Designing a minibinder against a Klebsiella acyl-CoA dehydrogenase family protein

How does a small protein grip a surface where oily side chains lie among charged and polar ones? It must cover the oily groups closely without stranding polar groups away from water. Our example is a mostly helical site on an acyl-CoA dehydrogenase family protein from Klebsiella oxytoca, possibly a single domain of it. All structures and binding effects here come from computation, not laboratory measurement.

The target sequence: MKHPATDEWARRLAEIRHLMAEQAASLDASGDFPRDNIDRLRQRGFLSLAVPLQYGGAGADLPRLQQAIAAIAWGEPATALIVCMQYLHHLRLAENENWSEPLRQRVFHDAVERGGLINSLRVEPELGSPARGGLPQTVATRRAPGW

The starting binder, 94 residues long: SLAEAFALVNTLAAATLNRDDPPDDSPPEEVPTASSDDPEELARGFRRLVRSPFPDPAERRRAIVEFLVGLMELVFGGEDGTDEETEAFLASLS

Modelled complex:
């Protein structure tokens, strides 16, 4: 069953589009990590939309995620790319049975409770087993830009 | 696979955030789309959308939106293509 657009969802998308646009020129000029945009999305639950309901996320389906990305990108494209990749990672982590449940729980609960982001520079040492195959082993303790 | 998705994230992020590469000052002859699953081709396409001049800034924003929505469809879409409700939302952006 498709998610019908609601007045509330439409209002949330319009708000996000407006908020993302406020710093677009500044971010385009500086090339800085869009920290304020990410914070605003975090505060509104947009970073955990793709996290399954069983982990406390919204369990949003692909159409709703695409609408969120469209609203973000209309305002500020670098933020949209970052968040789009987060949604894809969350969807993939939820789908693949070969991932360890402790890794899944940690990633998803961090996203829901603290608005944490996945990046290639974070790896759980206890979850370095083959069950976590596919994640880069670049660093376990380093932060990506701004994270 | 997840490794491929992660490599794509890193490639696209680097293409968007790399300030050392000169922008392509030529208008694109064809608007890049997310029609290939080759991460390097996707990264080049997105980079051109973000960094190249467009005659109308709204055209660039729409192309970027369509690129990212298309990317999500490519990776996780079904056989039915993009949902009608989503298409209507995309068309409403102005």
């Amino acid at each position: 069953m498709k998610h019908p657009a609601t007045d509330e969802w439409a209002r949330r998308l319009a708000e996000i589009r407006h908020l993302m646009a406020e710093q677009a020129a500044s971010l385009d000029a500086s090339g800085d990590f869009p920290r304020d945009n990410i914070d605003r999305l975090r505060q509104r639950g947009f970073l955990s939309l793709a996290v399954p309901l069983q982990y406390g996320g919204a369990g949003a389906d692909l159409p709703r995620l695409q609408q969120a990305i469209a609203a973000i990108a209309w305002g500020e494209p670098a933020t949209a790319l970052i968040v789009c990749m987060q949604y894809l990672h969350h969807l993939r982590l939820a789908e693949n049975e070969n991932w360890s449940e402790p890794l899944r729980q940690r990633v998803f609960h961090d996203a829901v409770e603290r608005g944490g982001l996945i990046n290639s520079l974070r790896v759980e040492p206890e979850l370095g087993s083959p069950a976590r195959g596919g994640l880069p082993q670049t660093v376990a303790t380093r932060r990506a830009p701004g994270w | 696979s997840l490794a491929e998705a992660f490599a794509l994230v890193n490639t696209l992020a680097a293409a968007t955030l790399n300030r050392d590469d000169p922008p392509d000052d030529s208008p694109p002859e064809e608007v890049p789309t997310a029609s290939s699953d080759d991460p390097e081709e996707l990264a080049r396409g997105f980079r051109r959308l973000v960094r190249s001049p467009f005659p109308d800034p709204a055209e660039r924003r729409r192309a970027i939106v369509e690129f990212l929505v298309g990317l999500m469809e490519l990776v996780f879409g079904g056989e039915d293509g993009t949902d009608e409700e989503t298409e209507a939302f995309l068309a409403s952006l102005s």

Each variant carries swaps in the binder and is compared with the parent, the best design so far.

Problem: Do methionine in place of Val9 and aspartate in place of Ser94 leave the binder binding better or worse than the parent?

Solution: Neither; predicted binding is about equal. In the first helix, Val9 rests on the target's Met85, and the longer methionine also reaches Leu88. But the terminal aspartate gives up serine's backbone hydrogen bond to the target's Trp74, and the binder shifts. Gains and losses may cancel.

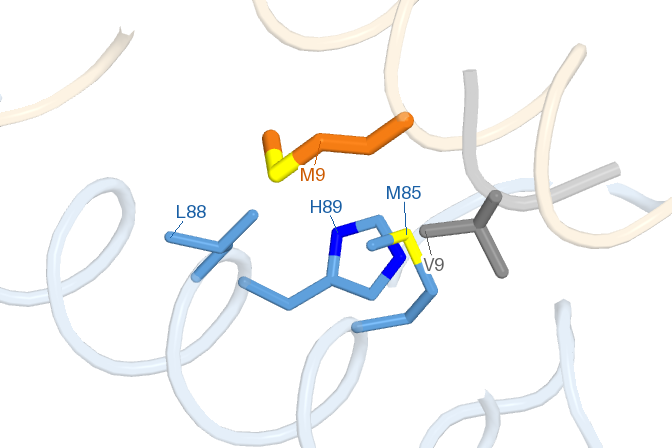
Methionine in place of Val9 near the target's Met85, Leu88 and His89, with the old side chain gray, the new one orange and target residues blue. Throughout, dashed lines are the polar contacts of just the one model drawn; some don't hold up in repeat predictions, and the text doesn't count them.

Problem: With methionine in place of Ala58 and leucine in place of Thr82, would the complex be more or less stable?

Solution: More stable, by prediction. Ala58, in the third helix, only grazes the target's Trp74, whereas methionine's flexible nonpolar chain lies against it. Loop residue 82 merely brushes the target's Gln66 before and after. Covering the tryptophan is a plausible gain, but the pose moves and either swap could contribute. This variant becomes the parent.

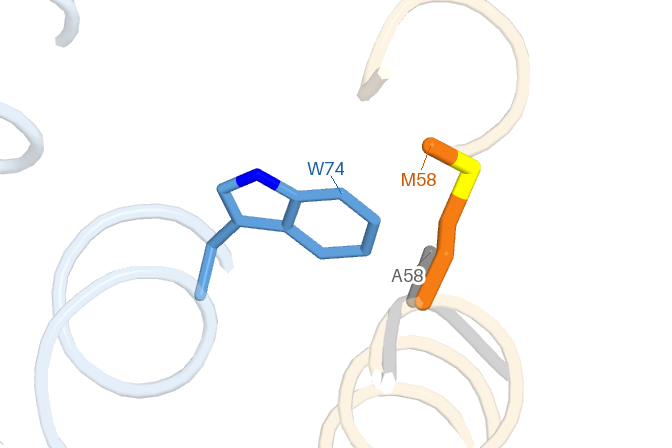
Methionine in place of Ala58, beside the target's Trp74.

Problem: Good or bad for binding: tyrosine in place of Phe76 and proline in place of Glu85?

Solution: Neither, the prediction says. Tyrosine keeps the ring against the target's Leu62, Leu88 and Leu91 and adds a hydrogen bond to the backbone of Arg92. Residue 85 stays marginal, but the binder's neighboring Thr86 loses its hydrogen bond to the target's Pro63 backbone, perhaps offsetting the new one.

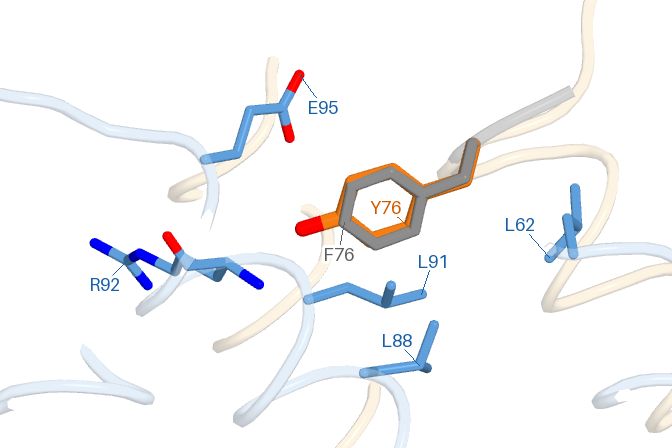
Tyrosine in place of Phe76, with the target's Leu62, Leu88, Leu91 and Arg92.

Problem: Consider glutamate in place of Ala3 and serine in place of Leu82. Worth it?

Solution: Probably not; binding is predicted to fall. Glutamate, like alanine, hardly reaches the target's Arg92 and forms no salt bridge. Serine actually gains a contact, with the target's Pro63, so the contacts do not explain the decline.

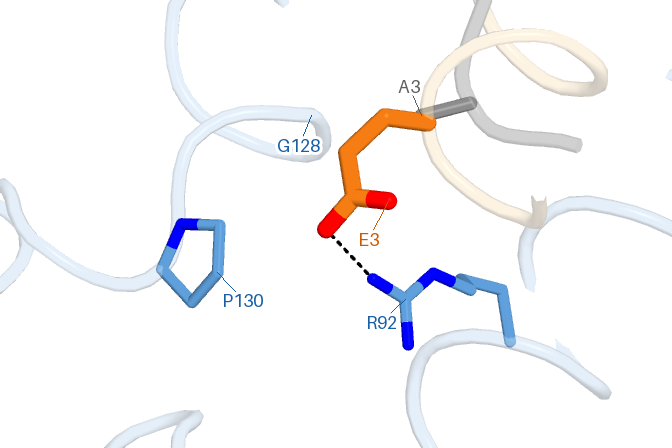
Glutamate in place of Ala3, near the target's Arg92, Gly128 and Pro130.

Problem: Is binding better or worse with leucine in place of Phe46 and valine in place of Leu68?

Solution: Worse, as modelled. Residue 46, in the second helix, still meets the target's Leu81. In the third helix, however, Leu68 spans the target's Ile69, Ala80 and Leu81, while valine reaches only Ile69, and the binder shifts. Shrinking both side chains probably leaves this oily patch underfilled.

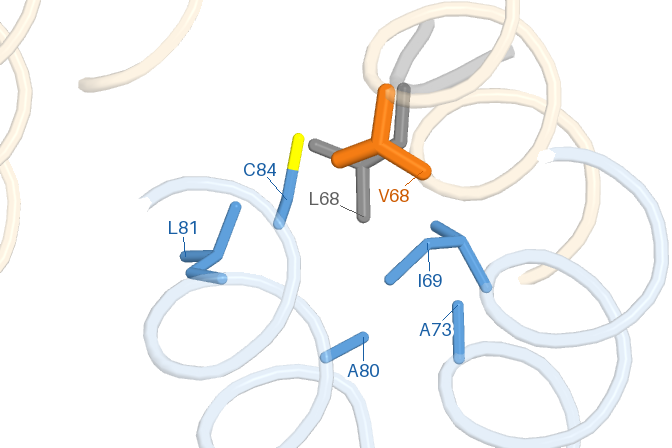
Valine in place of Leu68, with the target's Ile69, Ala80 and Leu81.

Problem: If tyrosine in place of Phe6 and arginine in place of Asn10 went in, how would the complex's stability change?

Solution: It is predicted to be about equally stable. The ring keeps the target's Arg92 but leaves His89 as the pose adjusts. Asn10 only skims the target's Leu121, and arginine finds no lasting partner. This end of the first helix seems to tolerate some rearrangement.

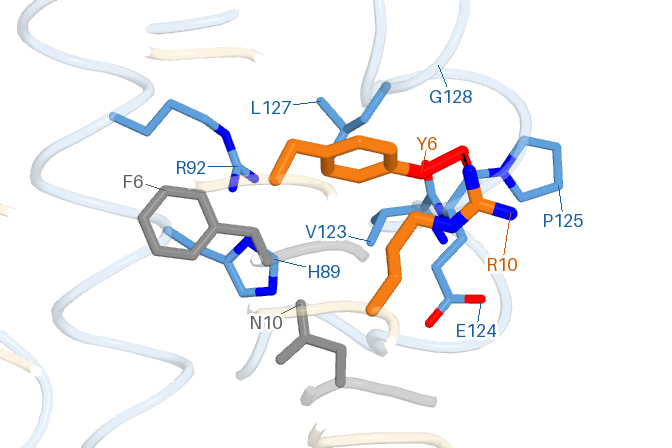
Tyrosine in place of Phe6 and arginine in place of Asn10, near the target's His89, Arg92 and Glu124.

Problem: Are alanine in place of Leu82 and isoleucine in place of Leu93 good or bad for binding?

Solution: Very bad, by prediction. Near the binder's tail, Leu93 lies against the target's Arg17 and Trp74. Isoleucine, which branches closer to the backbone, keeps Trp74 but trades Arg17 for Ala70. Alanine remains peripheral, yet the binder's Thr86 loses its bond to the target's Pro63. Leucine's shape may matter at either position.

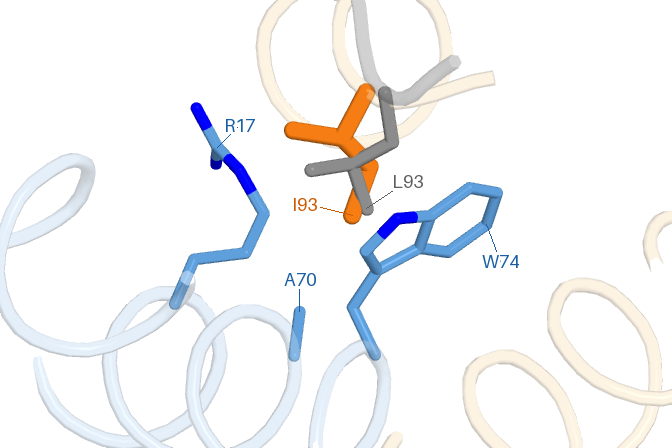
Isoleucine in place of Leu93, with the target's Arg17, Ala70 and Trp74.

Problem: Is it worth trying isoleucine in place of Ala14 and serine in place of Leu82?

Solution: Probably not; weaker binding is expected. Residue 14 has no steady target contact either way. The pose shifts, parting the binder's Asp83 from the target's Pro63 and the binder's Thr86 from the target's Gln67. Every variant removing Leu82 fares worse, hinting that it supports its loop, although it never changes alone.

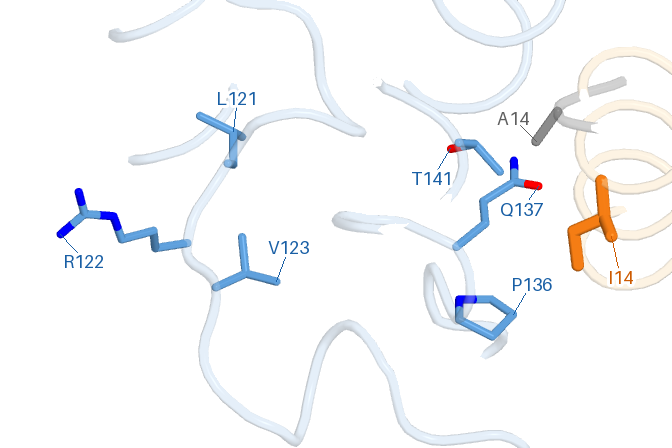
Isoleucine in place of Ala14, near the target's Leu121, Arg122 and Val123.

Problem: Would the binder hold better or worse with isoleucine in place of Leu17 and lysine in place of Leu93?

Solution: Far worse, in the prediction. Lysine keeps the target's Trp74 and hydrogen-bonds to the Ala70 backbone, but brings positive charge close to the target's Arg17. The binder's own residue 17 loses its faint touch on the target's Gly31, and the pose moves. Repulsion may add to the cost of losing leucine's fit, which isoleucine also disturbs.

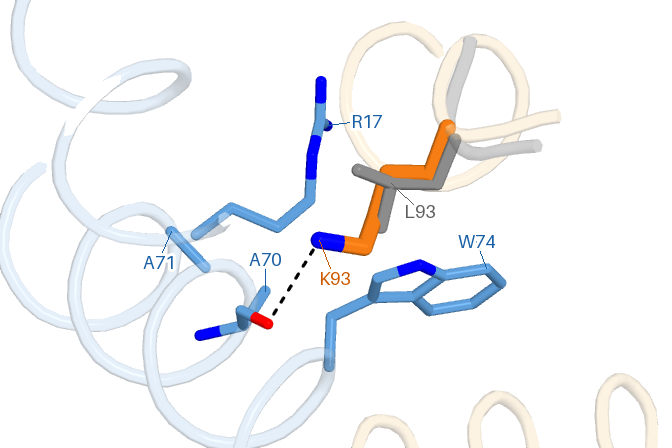
Lysine in place of Leu93, with the target's Arg17, Ala70 and Trp74.

Problem: Would arginine in place of Ala3 and arginine in place of Glu85 make the complex more or less stable?

Solution: Computed stability is about the same. Arg3 has no steady partner. Arg85, in the fourth helix, forms a salt bridge with the target's Asp61 and leans on Pro63, while the binder's Thr86 loses its bond to the target's Gln67. A salt bridge at the rim may earn little, since water competes for both charges.

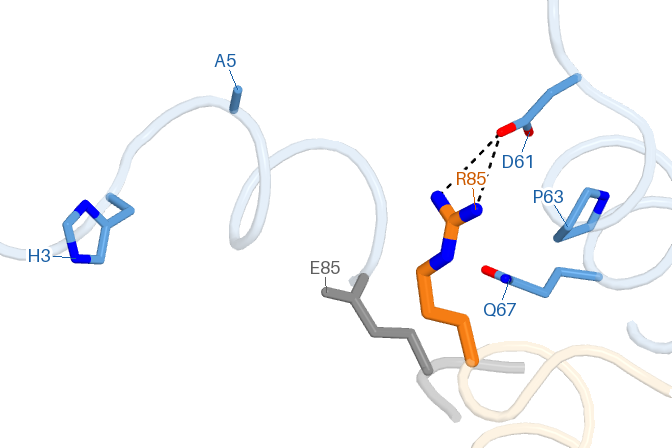
Arginine in place of Glu85, with the target's Asp61, Pro63 and Gln67.

Problem: Good or bad for binding: lysine in place of Arg19 and tyrosine in place of Phe76?

Solution: Neither is predicted. In its loop, Arg19 hydrogen-bonds to the target's Ala29 backbone and touches Gly31; lysine just grazes Ser30. Tyrosine again bonds to the backbone of the target's Arg92, and now meets Glu95 too. Neither tyrosine variant comes out ahead, suggesting the ring matters more than the hydroxyl.

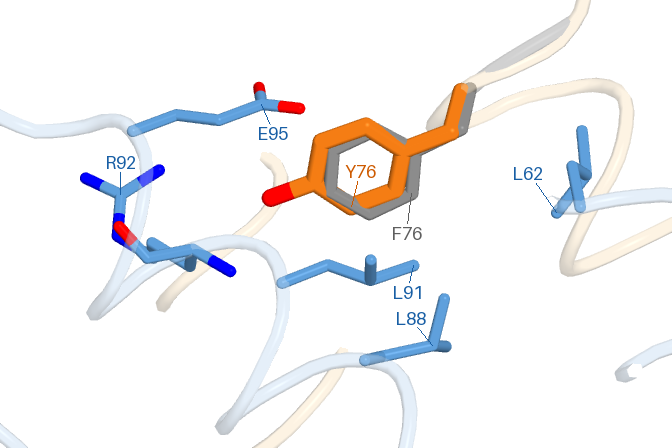
Tyrosine in place of Phe76, with the target's Leu88, Leu91, Arg92 and Glu95.

Problem: What about alanine in place of Arg19 and leucine in place of Glu85? Worth it?

Solution: Probably not; predicted binding falls sharply. The variant has no reliable placement on the target, so its contacts cannot be read. Since lysine is tolerated at 19, and proline and arginine at 85, the trouble could be losing a long positive side chain, exposing an oily one, or both.

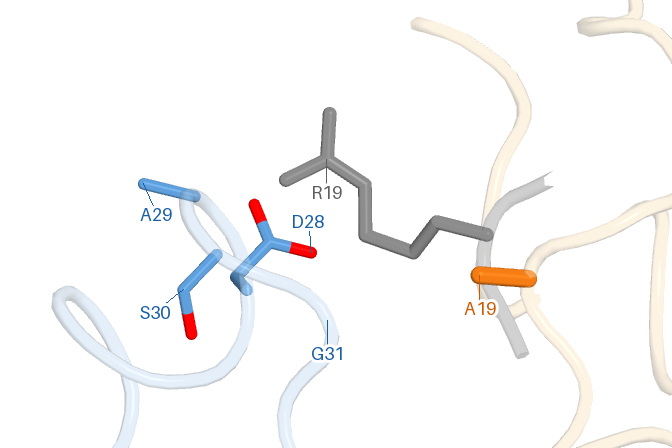
Alanine in place of Arg19, with the variant laid onto the parent's pose near the target's Asp28, Ala29, Ser30 and Gly31.

Problem: Do tryptophan in place of Phe46 and glutamate in place of Val75 leave binding better or worse?

Solution: Better, by prediction. The larger ring keeps the target's Leu81 and extends to Pro77. Glutamate retains valine's contact with the target's Leu88 and adds a salt bridge to Arg92. The binder's Leu68 and Leu71 also gain contact with the target's Cys84 and Leu88, respectively. Fuller packing and charge pairing may both help, and this variant becomes the parent.

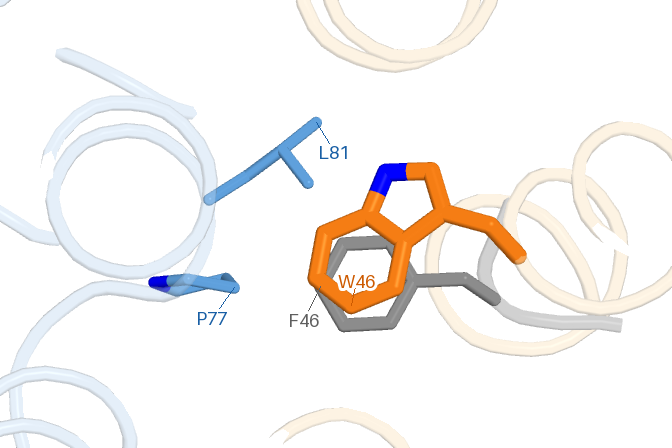
Tryptophan in place of Phe46, with the target's Pro77 and Leu81.

Problem: With isoleucine in place of Leu90 and aspartate in place of Ser94, is the complex more or less stable?

Solution: About equally stable, as computed. Residue 90 only brushes the target's Ala70 in either form. Aspartate turns a glancing contact with the target's Arg17 into a salt bridge and a backbone hydrogen bond. These may be worth little at a chain end, which is usually mobile and wet.

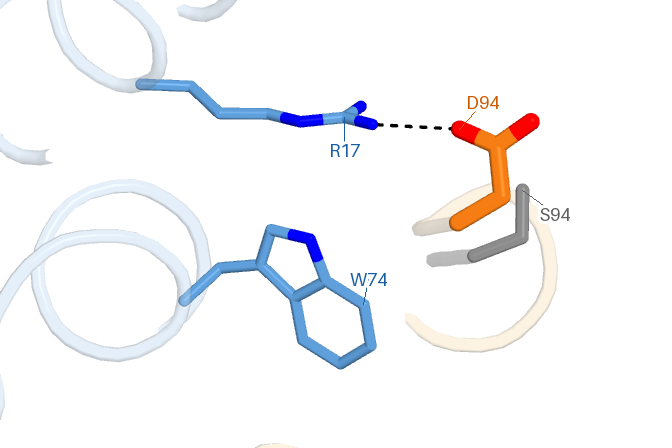
Aspartate in place of Ser94, with the target's Arg17 and Trp74.

Problem: Are glutamate in place of Ala14 and phenylalanine in place of Leu17 good or bad for binding?

Solution: Good, the prediction says. Leu17 only skims the target's Gly31, Asp32 and Ala78, whereas phenylalanine settles against Asp32, Phe33, Pro34, Ala78 and Ile82. A broad ring apparently fills space that leucine and isoleucine do not. Residue 14 still lacks a steady contact, so the ring is the likelier cause, though unproven. Both swaps pass into the new parent.

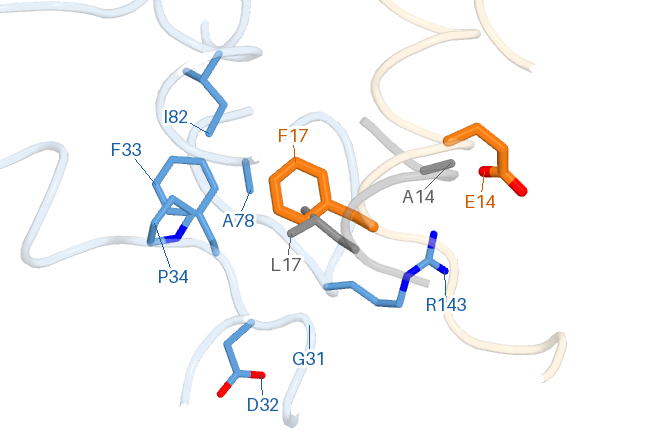
Phenylalanine in place of Leu17 and glutamate in place of Ala14, with the target's Asp32, Phe33, Pro34, Ala78 and Ile82.

Problem: Would glutamate in place of Leu12 and leucine in place of Arg61 be worthwhile?

Solution: Probably not; a large loss of binding is predicted. Leu12 covers the target's Leu81 and Met85, and glutamate holds neither. The binder shifts, and its Leu2, Ala5 and Phe6 also lose contacts. Leucine at 61 keeps the target's Trp74 and adds Ala73, so putting a charge against an oily patch is the more likely culprit.

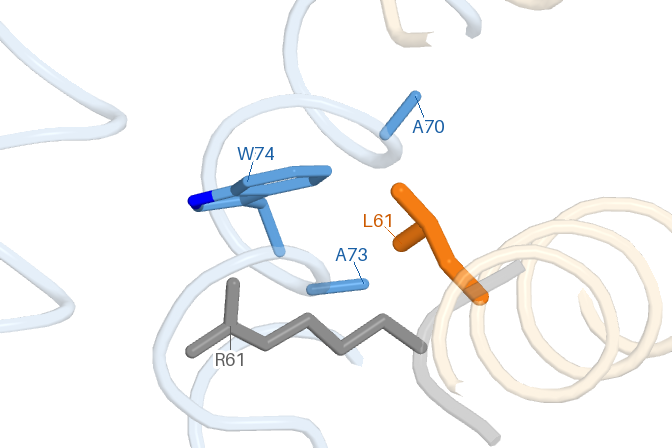
Leucine in place of Arg61, with the target's Ala70, Ala73 and Trp74.

The best design overall carries Glu14, Phe17, Trp46, Met58, Glu75 and Leu82. It is predicted to bind far better than the starting binder, with a confidently modelled interface.

Its sequence: SLAEAFALVNTLAEATFNRDDPPDDSPPEEVPTASSDDPEELARGWRRLVRSPFPDPMERRRAIVEFLVGLMELEFGGEDGLDEETEAFLASLS

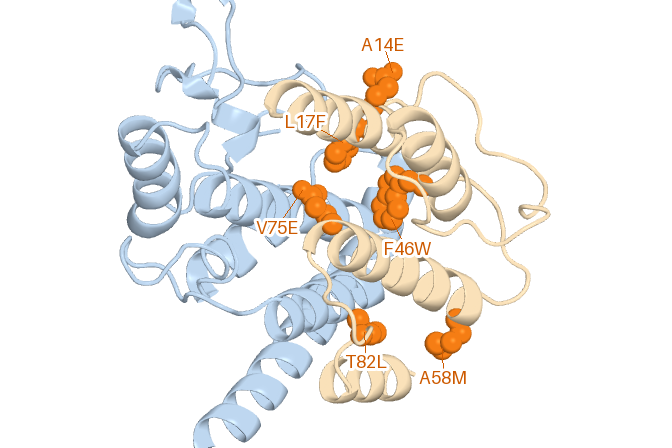
The whole final complex, with the target pale blue, the binder pale orange and side chains that differ from the start as orange spheres.

What does this target want? The predictions favor generous nonpolar side chains over its oily center: the binder's Leu12, Trp46 and Leu68 around the target's Leu81, and the binder's Met72 and Phe76 against the target's Leu62 and Leu88. They favor an aromatic ring at binder position 17 beside the target's Phe33, Met58 and Leu93 against the target's Trp74, and Glu75 facing the target's Arg92. Leucine at binder position 82 and a long positive residue at 19 also seem worth keeping.

Because the swaps come in pairs, these preferences remain inferences. The predictions argue against shrinking binder residues 46 and 68, charging position 12, or replacing Leu93, whether with isoleucine or with a positive charge beside the target's Arg17. Extra polar bonds at the rim or tail bring little predicted gain.